# Binding the S4 domain of a bifidobacterial tyrosine–tRNA ligase

A phenylalanine, the only aromatic residue of the site, sits on a strand among leucines and alanines, bordered by asparagine-rich and lysine-rich loops. This surface belongs to the S4 RNA-binding domain of tyrosine–tRNA ligase from Bifidobacterium longum subsp. infantis, the target of a 94-residue minibinder.

Target sequence: DRVIDAAQAAGLFKSASEARRAIKSGGVYLNNNRIEDEEQVLAEADFLAGRFALIRRGKKALGAVEN

Starting design: SLEDEDRYEFNAVRKKGDKAEKGSADERARLVLKAMIKMAEALAKKDPKFAKIYRKLVRVEKKAKKKGGIDFKEFEKVVDEFLQAIQEYQKKNQ

This is the structural model for those sequences.
């Protein structure tokens, strides 16, 4: 899955366009690391303990995506 | 004032492909808390920093059950600690 799709599923964005704009402006973080590629996919290593990836929008909007 | 302290908005997806859980702020935070407890427990086997974080998260959960809701200020501090620890862990284990 792409990070933008996971972020939408987590309720962090209302649309893919909103998610892409947020990534362009540097407001989206995967496991507390800013992402810059709008087409970035969740890799196996992104799932902490093999279970969850954390996606953050801005400072305080946080979602967890289960593997 | 709560705006002085930037509160977290918590959202959790139970499985890849599922919609985000709906519910009150407390209900959503509890789902993230449960996920973080599981993550911290597993990561503590690899890095002792996560053992302390695990214990803090469990304490948050225990207090929430006793009081009928999450103490958001306490939980958010531990969330900040967890996110920092994850970032540092990934730098060491790239």
């Amino acid at each position: 899955d792409r990070v933008i799709d996971a972020a939408q599923a987590a309720g962090l964005f209302k649309s893919a366009s909103e998610a892409r704009r947020a990534i362009k402006s540097g407001g989206v973080y995967l496991n507390n690391n800013r992402i810059e590629d709008e087409e970035q996919v969740l890799a196996e290593a992104d799932f902490l303990a093999g279970r969850f990836a954390l996606i953050r929008r801005g400072k305080k909007a946080l979602g967890a995506v289960e593997n | 004032s709560l705006e002085d302290e930037d509160r977290y908005e918590f959202n959790a997806v139970r499985k890849k492909g599922d919609k985000a859980e709906k519910g009150s702020a407390d209900e959503r935070a509890r789902l993230v808390l449960k996920a973080m407890i599981k993550m911290a427990e597993a990561l503590a086997k690899k890095d002792p920093k996560f053992a302390k974080i695990y214990r803090k998260l469990v304490r948050v959960e225990k207090k929430a059950k006793k009081k009928g809701g999450i103490d958001f200020k306490e939980f958010e501090k531990v969330v900040d600690e967890f996110l920092q620890a994850i970032q540092e862990y990934q730098k060491k284990n790239q």

Nothing here is measured in a laboratory: every structure is computed, and every effect is judged from the predicted interface.

In the starting design, strand 1 of the binder pairs with the target backbone between K60 and E66. Binder helix 1 covers target L48, F52 and L54, while helix 3 reaches target N32, N33 and K60. Each candidate mutates the running best, initially this design, and is compared with it.

## The paired strand and its flanks

The first candidate combines N to G at position 11 in strand 1 with V to A at 79 and D to E at 80 in helix 3. With these considered, binding is expected to stay about level, and the starting design stands. Binder G11 keeps its backbone hydrogen bond to target L62 but loses its hold on A10 and A64. Binder E80 preserves the salt bridge to target K60, and new backbone bonds from binder A12 and R14 may offset the losses.

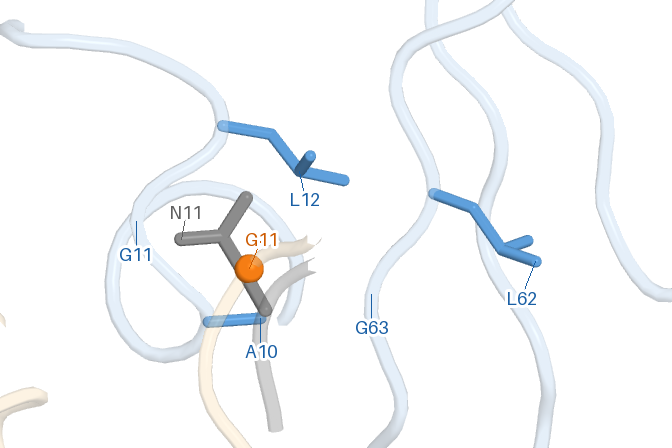
N to G at binder position 11 near target A10 and L62, with the old side chain gray, the new one orange and target residues blue. Throughout, dashed lines are the polar contacts of just the one model drawn; a bond that most other predictions lack is treated as absent in the text.

Were the binder to take on R to H at loop position 7 and F to E at strand position 10, the predicted result would be a large loss of binding. Binder F10 rests on target L62, whereas E10 finds no steady partner. The pose shifts, and binder Y8 leaves target K60 and L62. A carboxylate is probably a poor cover for leucine, although the accompanying mutation could contribute.

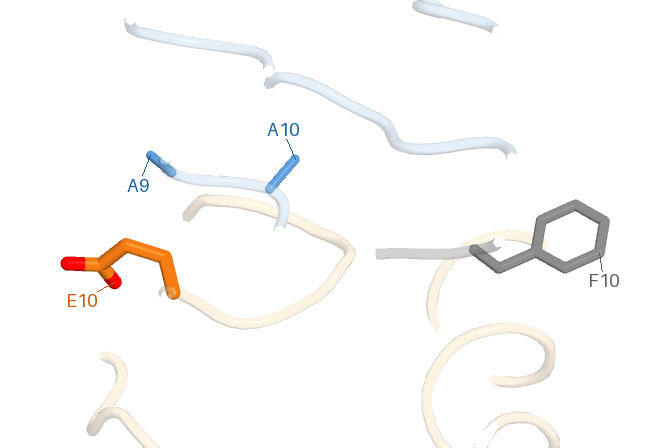
F to E at position 10 with target A9 and A10, the old binder laid onto the new pose.

Given Y to F at position 8, R to N at 14 and K to M at 19, the model expects essentially unaltered binding, so none is kept. Binder F8, in the loop before the strand, lies against target K60 and L62 just as tyrosine does, suggesting that the hydroxyl is dispensable. Binder N14, like the arginine, only grazes target E66, and M19 settles on target A9 without evident benefit.

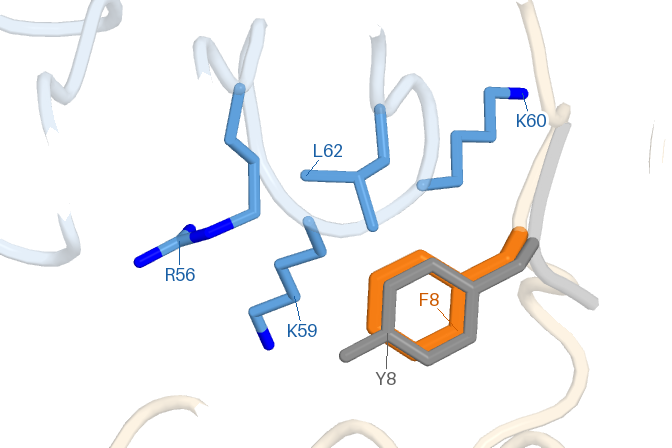
Y to F at position 8, with target K60 and L62.

## Where the helices meet the target

With A to M at position 12, A to Q at 35 and I to T at 86, binding is expected to decrease. Binder M12 reaches from the strand to target F52 and A64, but the backbone bond between binder K16 and target E66 disappears. In the helices, binder Q35 and T86 still touch target F52 and L48 respectively, perhaps less favorably because polar groups now meet hydrophobic ones.

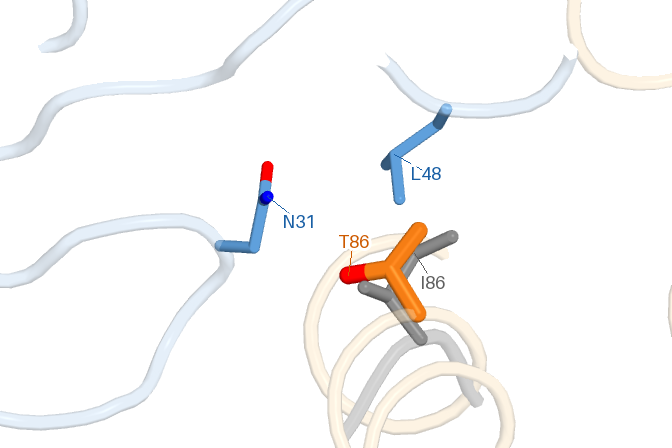
I to T at position 86, with target N31 and L48.

Were the binder to adopt K to A at position 38 and G to A at 68, predicted binding would improve, and this candidate becomes the running best. In helix 1, binder K38 lies on target F52 but brings its positive charge close to R51. Alanine scarcely touches either, plausibly relieving the repulsion. Binder A68, in a loop, has no steady target contact, though an effect through the fold cannot be excluded.

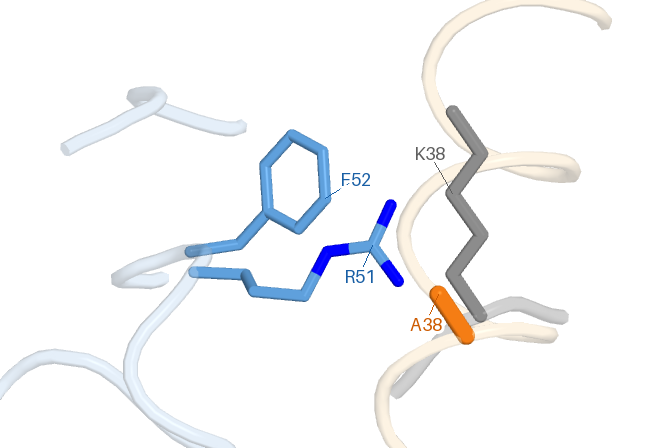
K to A at position 38, with target R51 and F52.

Given F to L at position 10, A to P at 20 and L to I at 83, the model expects greatly diminished binding. Binder L10 still meets target L62, but P20 loses alanine's backbone bond to target A9 and its contact with A10. Proline lacks an amide hydrogen and restricts the loop, which may explain this. In the shifted pose, binder I83 touches target N31, N32 and L54 but no longer hydrogen-bonds to N32.

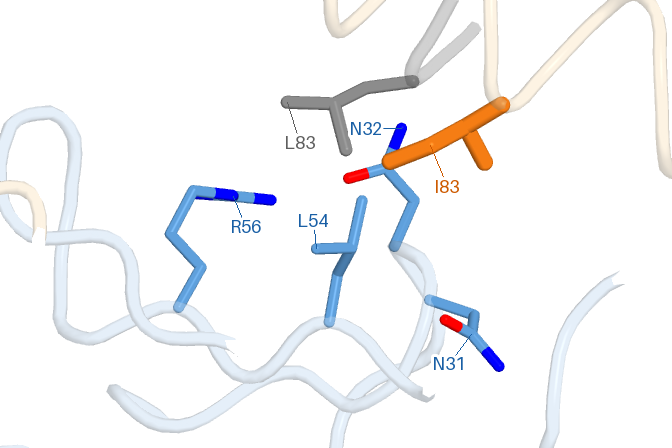
L to I at position 83, with target N31, N32 and L54.

## Around target L62

Once D to E at position 6, Y to R at 8 and N to D at 11 are considered, binding is expected to fall sharply. The model cannot place this candidate with confidence, so its contacts are unknown. Arginine at 8 would put a positive charge beside target K60 in place of a ring, and aspartate would add a charge to the paired strand. Either could be responsible.

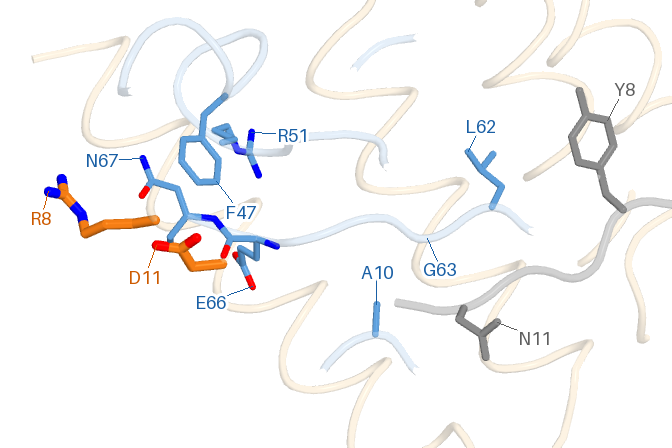
N to D at position 11 and Y to R at 8, laid onto the earlier pose, with target A10 and L62.

Were the binder to take on F to W at position 10, V to A at 13 and F to L at 82, the modelled result would be improved binding. All three are carried into the running best. Binder W10 offers target L62 a broader ring, and A13 keeps valine's contacts with target A9 and A10 and its backbone bonds to A64 and E66. Binder N11 gains contact with target A10 and L12 and another hydrogen bond to the L62 backbone, while L82 withdraws from target L54. The strand may be better seated, but no single mutation can be credited.

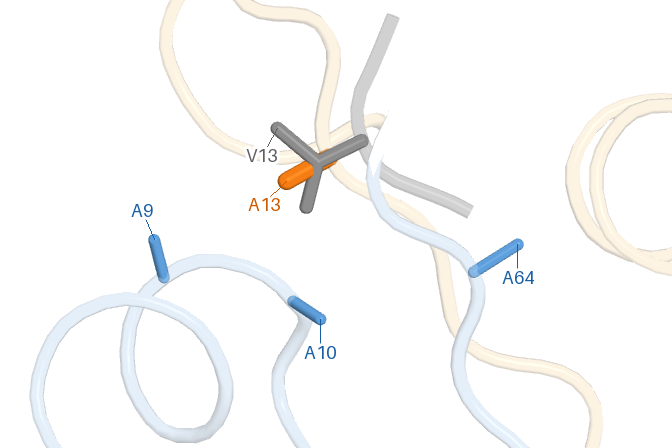
V to A at position 13, with target A9, A10 and A64.

Given Y to L at position 8, V to D at 32 and M to D at 36, the model expects far weaker binding and finds no reliable arrangement. In the running best, binder V32 covers target L62 and A64, and M36 covers L54. Aspartates on this face of helix 1 would probably bury charge against hydrocarbon, while position 8 also loses its ring.

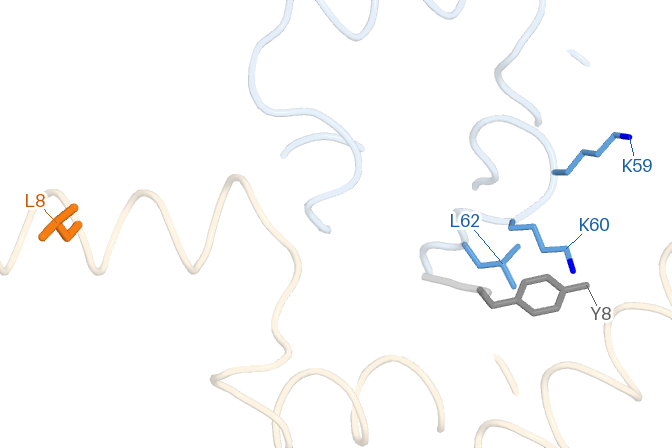
Y to L at position 8, laid onto the earlier pose, with target K60 and L62.

## The strand's far end and the F52 patch

With A to V at position 13, R to K at 14 and D to E at 47, binding is expected to decrease greatly. The strand appears to slip by one residue: binder K14 takes over the contacts of A13, and V13 turns to target F52. The salt bridge that binder R14 makes with target E66 in the running best is gone, and position 47 stays clear of the target. Valine occupies position 13 in the starting design without this slip, so context evidently matters.

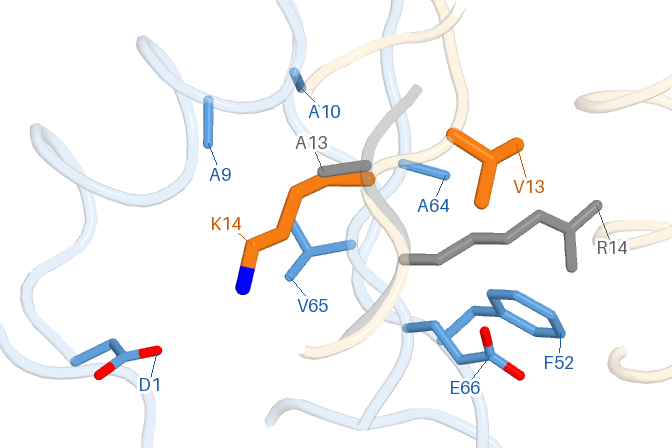
A to V at position 13 and R to K at 14, with target A9, A10, F52 and E66.

Were the binder to acquire D to M at position 6, A to E at 35 and A to T at 38, it would suffer a large predicted loss of binding. Binder A35 and A38 rest on target F52 and L48 respectively. The candidate docks differently, with E35 only brushing target L48, and T38 and M6 making no steady contact. Larger, polar side chains may prevent helix 1 from lying close.

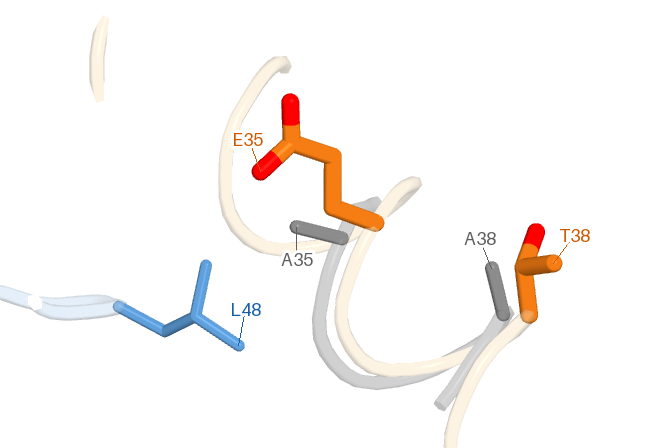
A to E at position 35 and A to T at 38 with target L48, the old binder laid onto the new pose.

Given L to W at position 31 and I to L at 86, the model expects much diminished binding. Binder L31, in helix 1, fits against target F52, A64 and E66. Tryptophan retains F52 and E66, but both it and binder V32 lose target A64, suggesting that its bulk props the helix away. Binder L86 keeps isoleucine's contact with target N32.

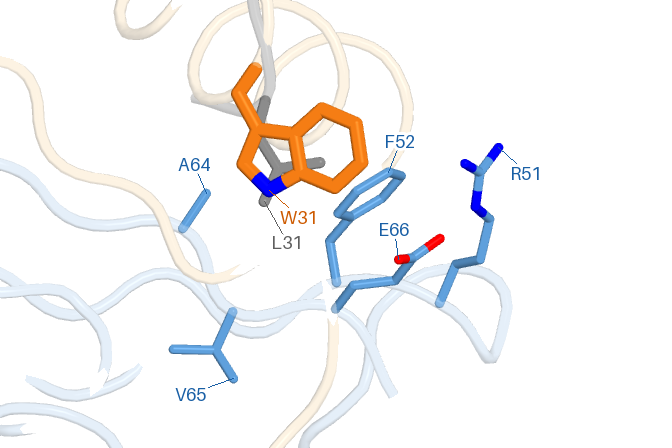
L to W at position 31, with target F52, A64 and E66.

Once E to K at position 9, A to L at 12 and L to D at 83 are considered, binding is expected to drop steeply. Binder K9 keeps the backbone bonds to target K60 and L62, and D83 gains a salt bridge to target R56. However, binder L12 trades a backbone bond with target A10 for contact with A64, and binder L31 loses target A64 and E66. Crowding is a plausible cause, as is added positive charge near target K60.

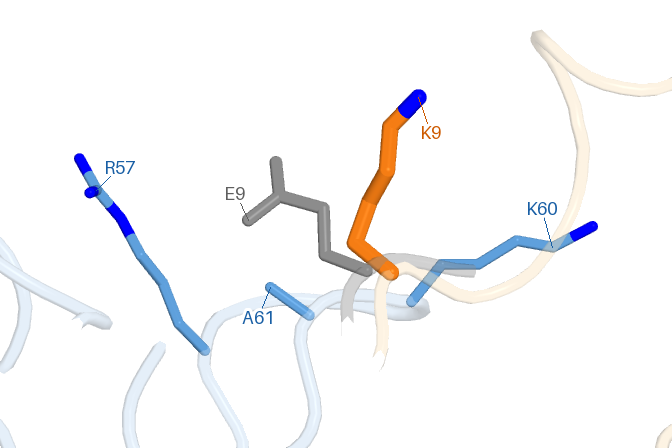
E to K at position 9, with target R57, K60 and A61.

Were the binder to take on D to N at position 6 and R to F at 14, the predicted loss of binding would be large. Binder N6 remains marginal to target K60, but F14 cannot replace the salt bridge to target E66. The pose shifts, and binder K15 loses its backbone bond to E66. Arginine may anchor this strand end, although the earlier asparagine candidate, made when that contact was faint, shows no cost.

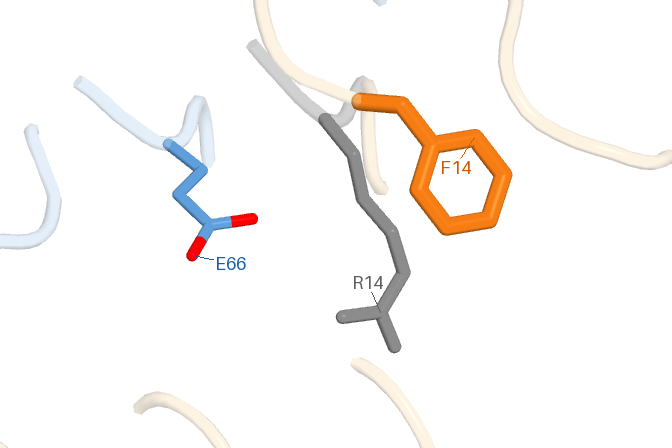
R to F at position 14, with target E66.

Given A to L at position 20 and A to S at 35, the model expects binding that is far poorer. Binder A20 nestles against target A10, whereas leucine merely skims A9. Binder S35 stays on target F52, but the pose moves and binder W10 leaves target L62. The loop may lack room for leucine, or the hydroxyl may suit the aromatic patch poorly.

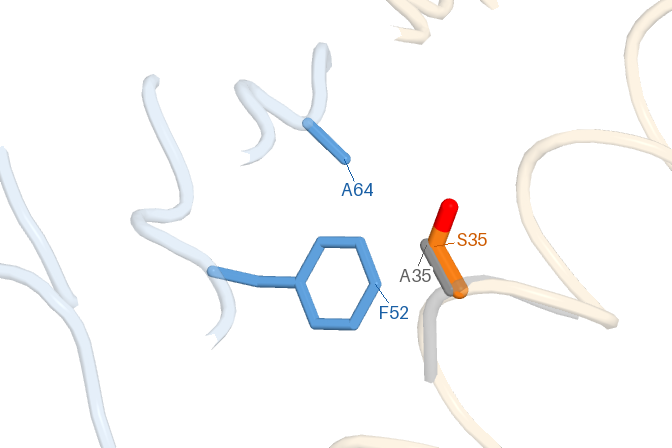
A to S at position 35 with target F52 and A64, the old binder laid onto the new pose.

With R to D at position 7 and A to V at 12, binding is expected to decrease substantially. Position 7 hardly reaches target K60 with either charge. Binder V12 loses the backbone bond to target A10, and binder L31 parts from target F52 and A64. Together with the methionine and leucine candidates, this suggests that position 12 has little spare room.

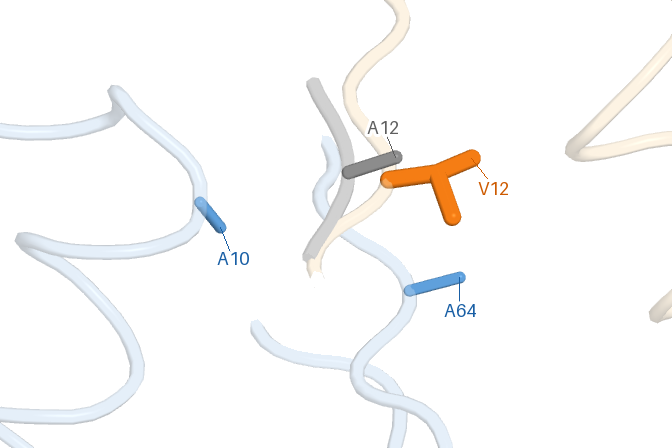
A to V at position 12, with target A10 and A64.

## The polar rim

Were the binder to adopt D to E at position 6, K to F at 34 and A to D at 38, the result would be a large loss of predicted binding. Binder D38 forms a salt bridge with target R51, but F34 gives up lysine's contact with target F52. As the pose shifts, binder K15 releases target E66 and N67. The new charge pair apparently cannot make up for these losses.

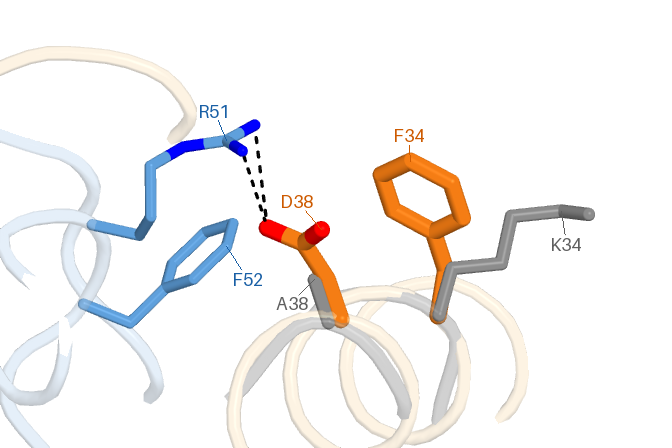
A to D at position 38 and K to F at 34, with target R51 and F52.

Given K to Q at position 15, A to S at 35 and D to F at 80, the model expects greatly diminished binding, with no trustworthy docking. In the running best, binder K15 hydrogen-bonds to target E66 and N67, and D80 pairs with target K60. Phenylalanine cannot preserve that salt bridge, but serine at 35 also appears in another much weaker prediction, so the cause is unresolved.

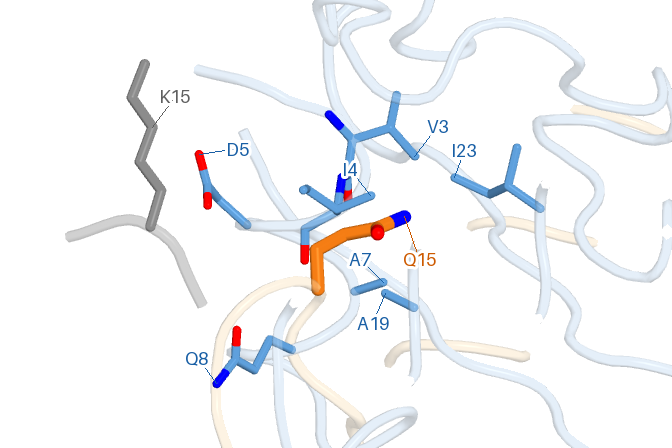
K to Q at position 15, laid onto the earlier pose, with target I4, A7 and Q8.

Once R to M at position 7, K to L at 15 and L to Q at 83 are considered, binding is expected to decrease. Binder L15 keeps the backbone bond to target E66 but exchanges N67 for A6, F47 and V65. Binder Q83 hydrogen-bonds to target N32 and R56, while M7 stays peripheral. These gains may be outweighed by binder L31 leaving target F52, A64 and E66.

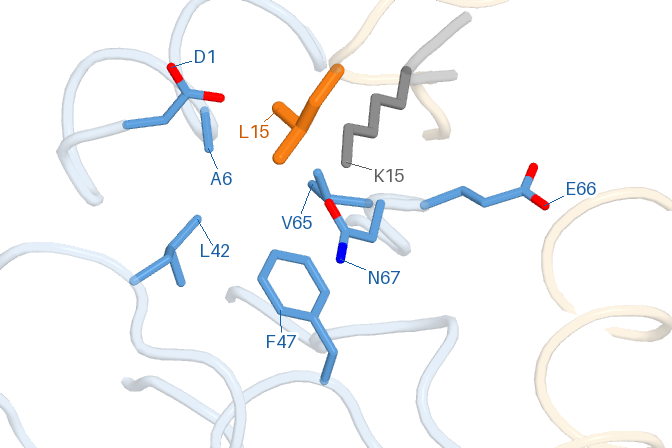
K to L at position 15, with target A6, F47, V65 and N67.

## The interface as a whole

The overall best design carries F to W at position 10, V to A at 13, K to A at 38, G to A at 68 and F to L at 82. It is predicted to bind far better than the starting design, with a confidently modelled interface.

Final design: SLEDEDRYEWNAARKKGDKAEKGSADERARLVLKAMIAMAEALAKKDPKFAKIYRKLVRVEKKAKKKAGIDFKEFEKVVDELLQAIQEYQKKNQ

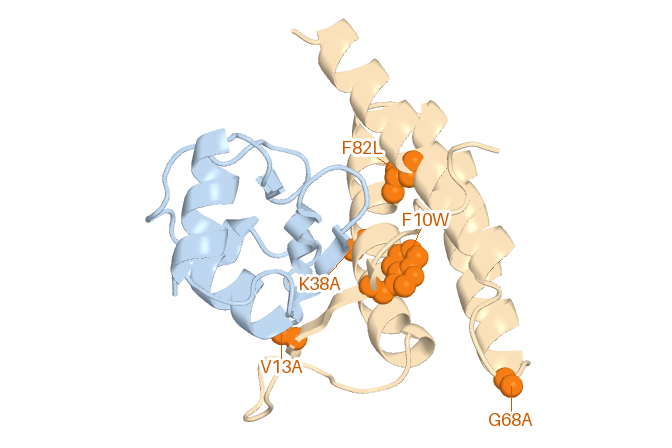
The final complex, with the target pale blue, the binder pale orange and side chains that differ from the start as orange spheres.

Although no mutation is tested alone, the predictions favor a binder whose positions 9 to 15 pair in register with the target backbone from K60 to E66. Aromatic rings suit binder positions 8 and 10, over target L62, and alanine suits 12, 13 and 20, near target A9 and A10. On helix 1, they favor moderately sized hydrophobic residues at 31, 32, 36 and 39 and alanine at 35 and 38, covering target L48, F52, L54 and A64. At the rim, they favor binder R14 beside target E66, binder K15 beside target N67, and an acid at position 80 facing target K60.

The predictions disfavor charge on the hydrophobic face, lysine beside target R51, and extra bulk at binder positions 12, 20 and 31. They also give little reward to a new salt bridge or hydrogen bond when it comes with a loosened strand or helix 1.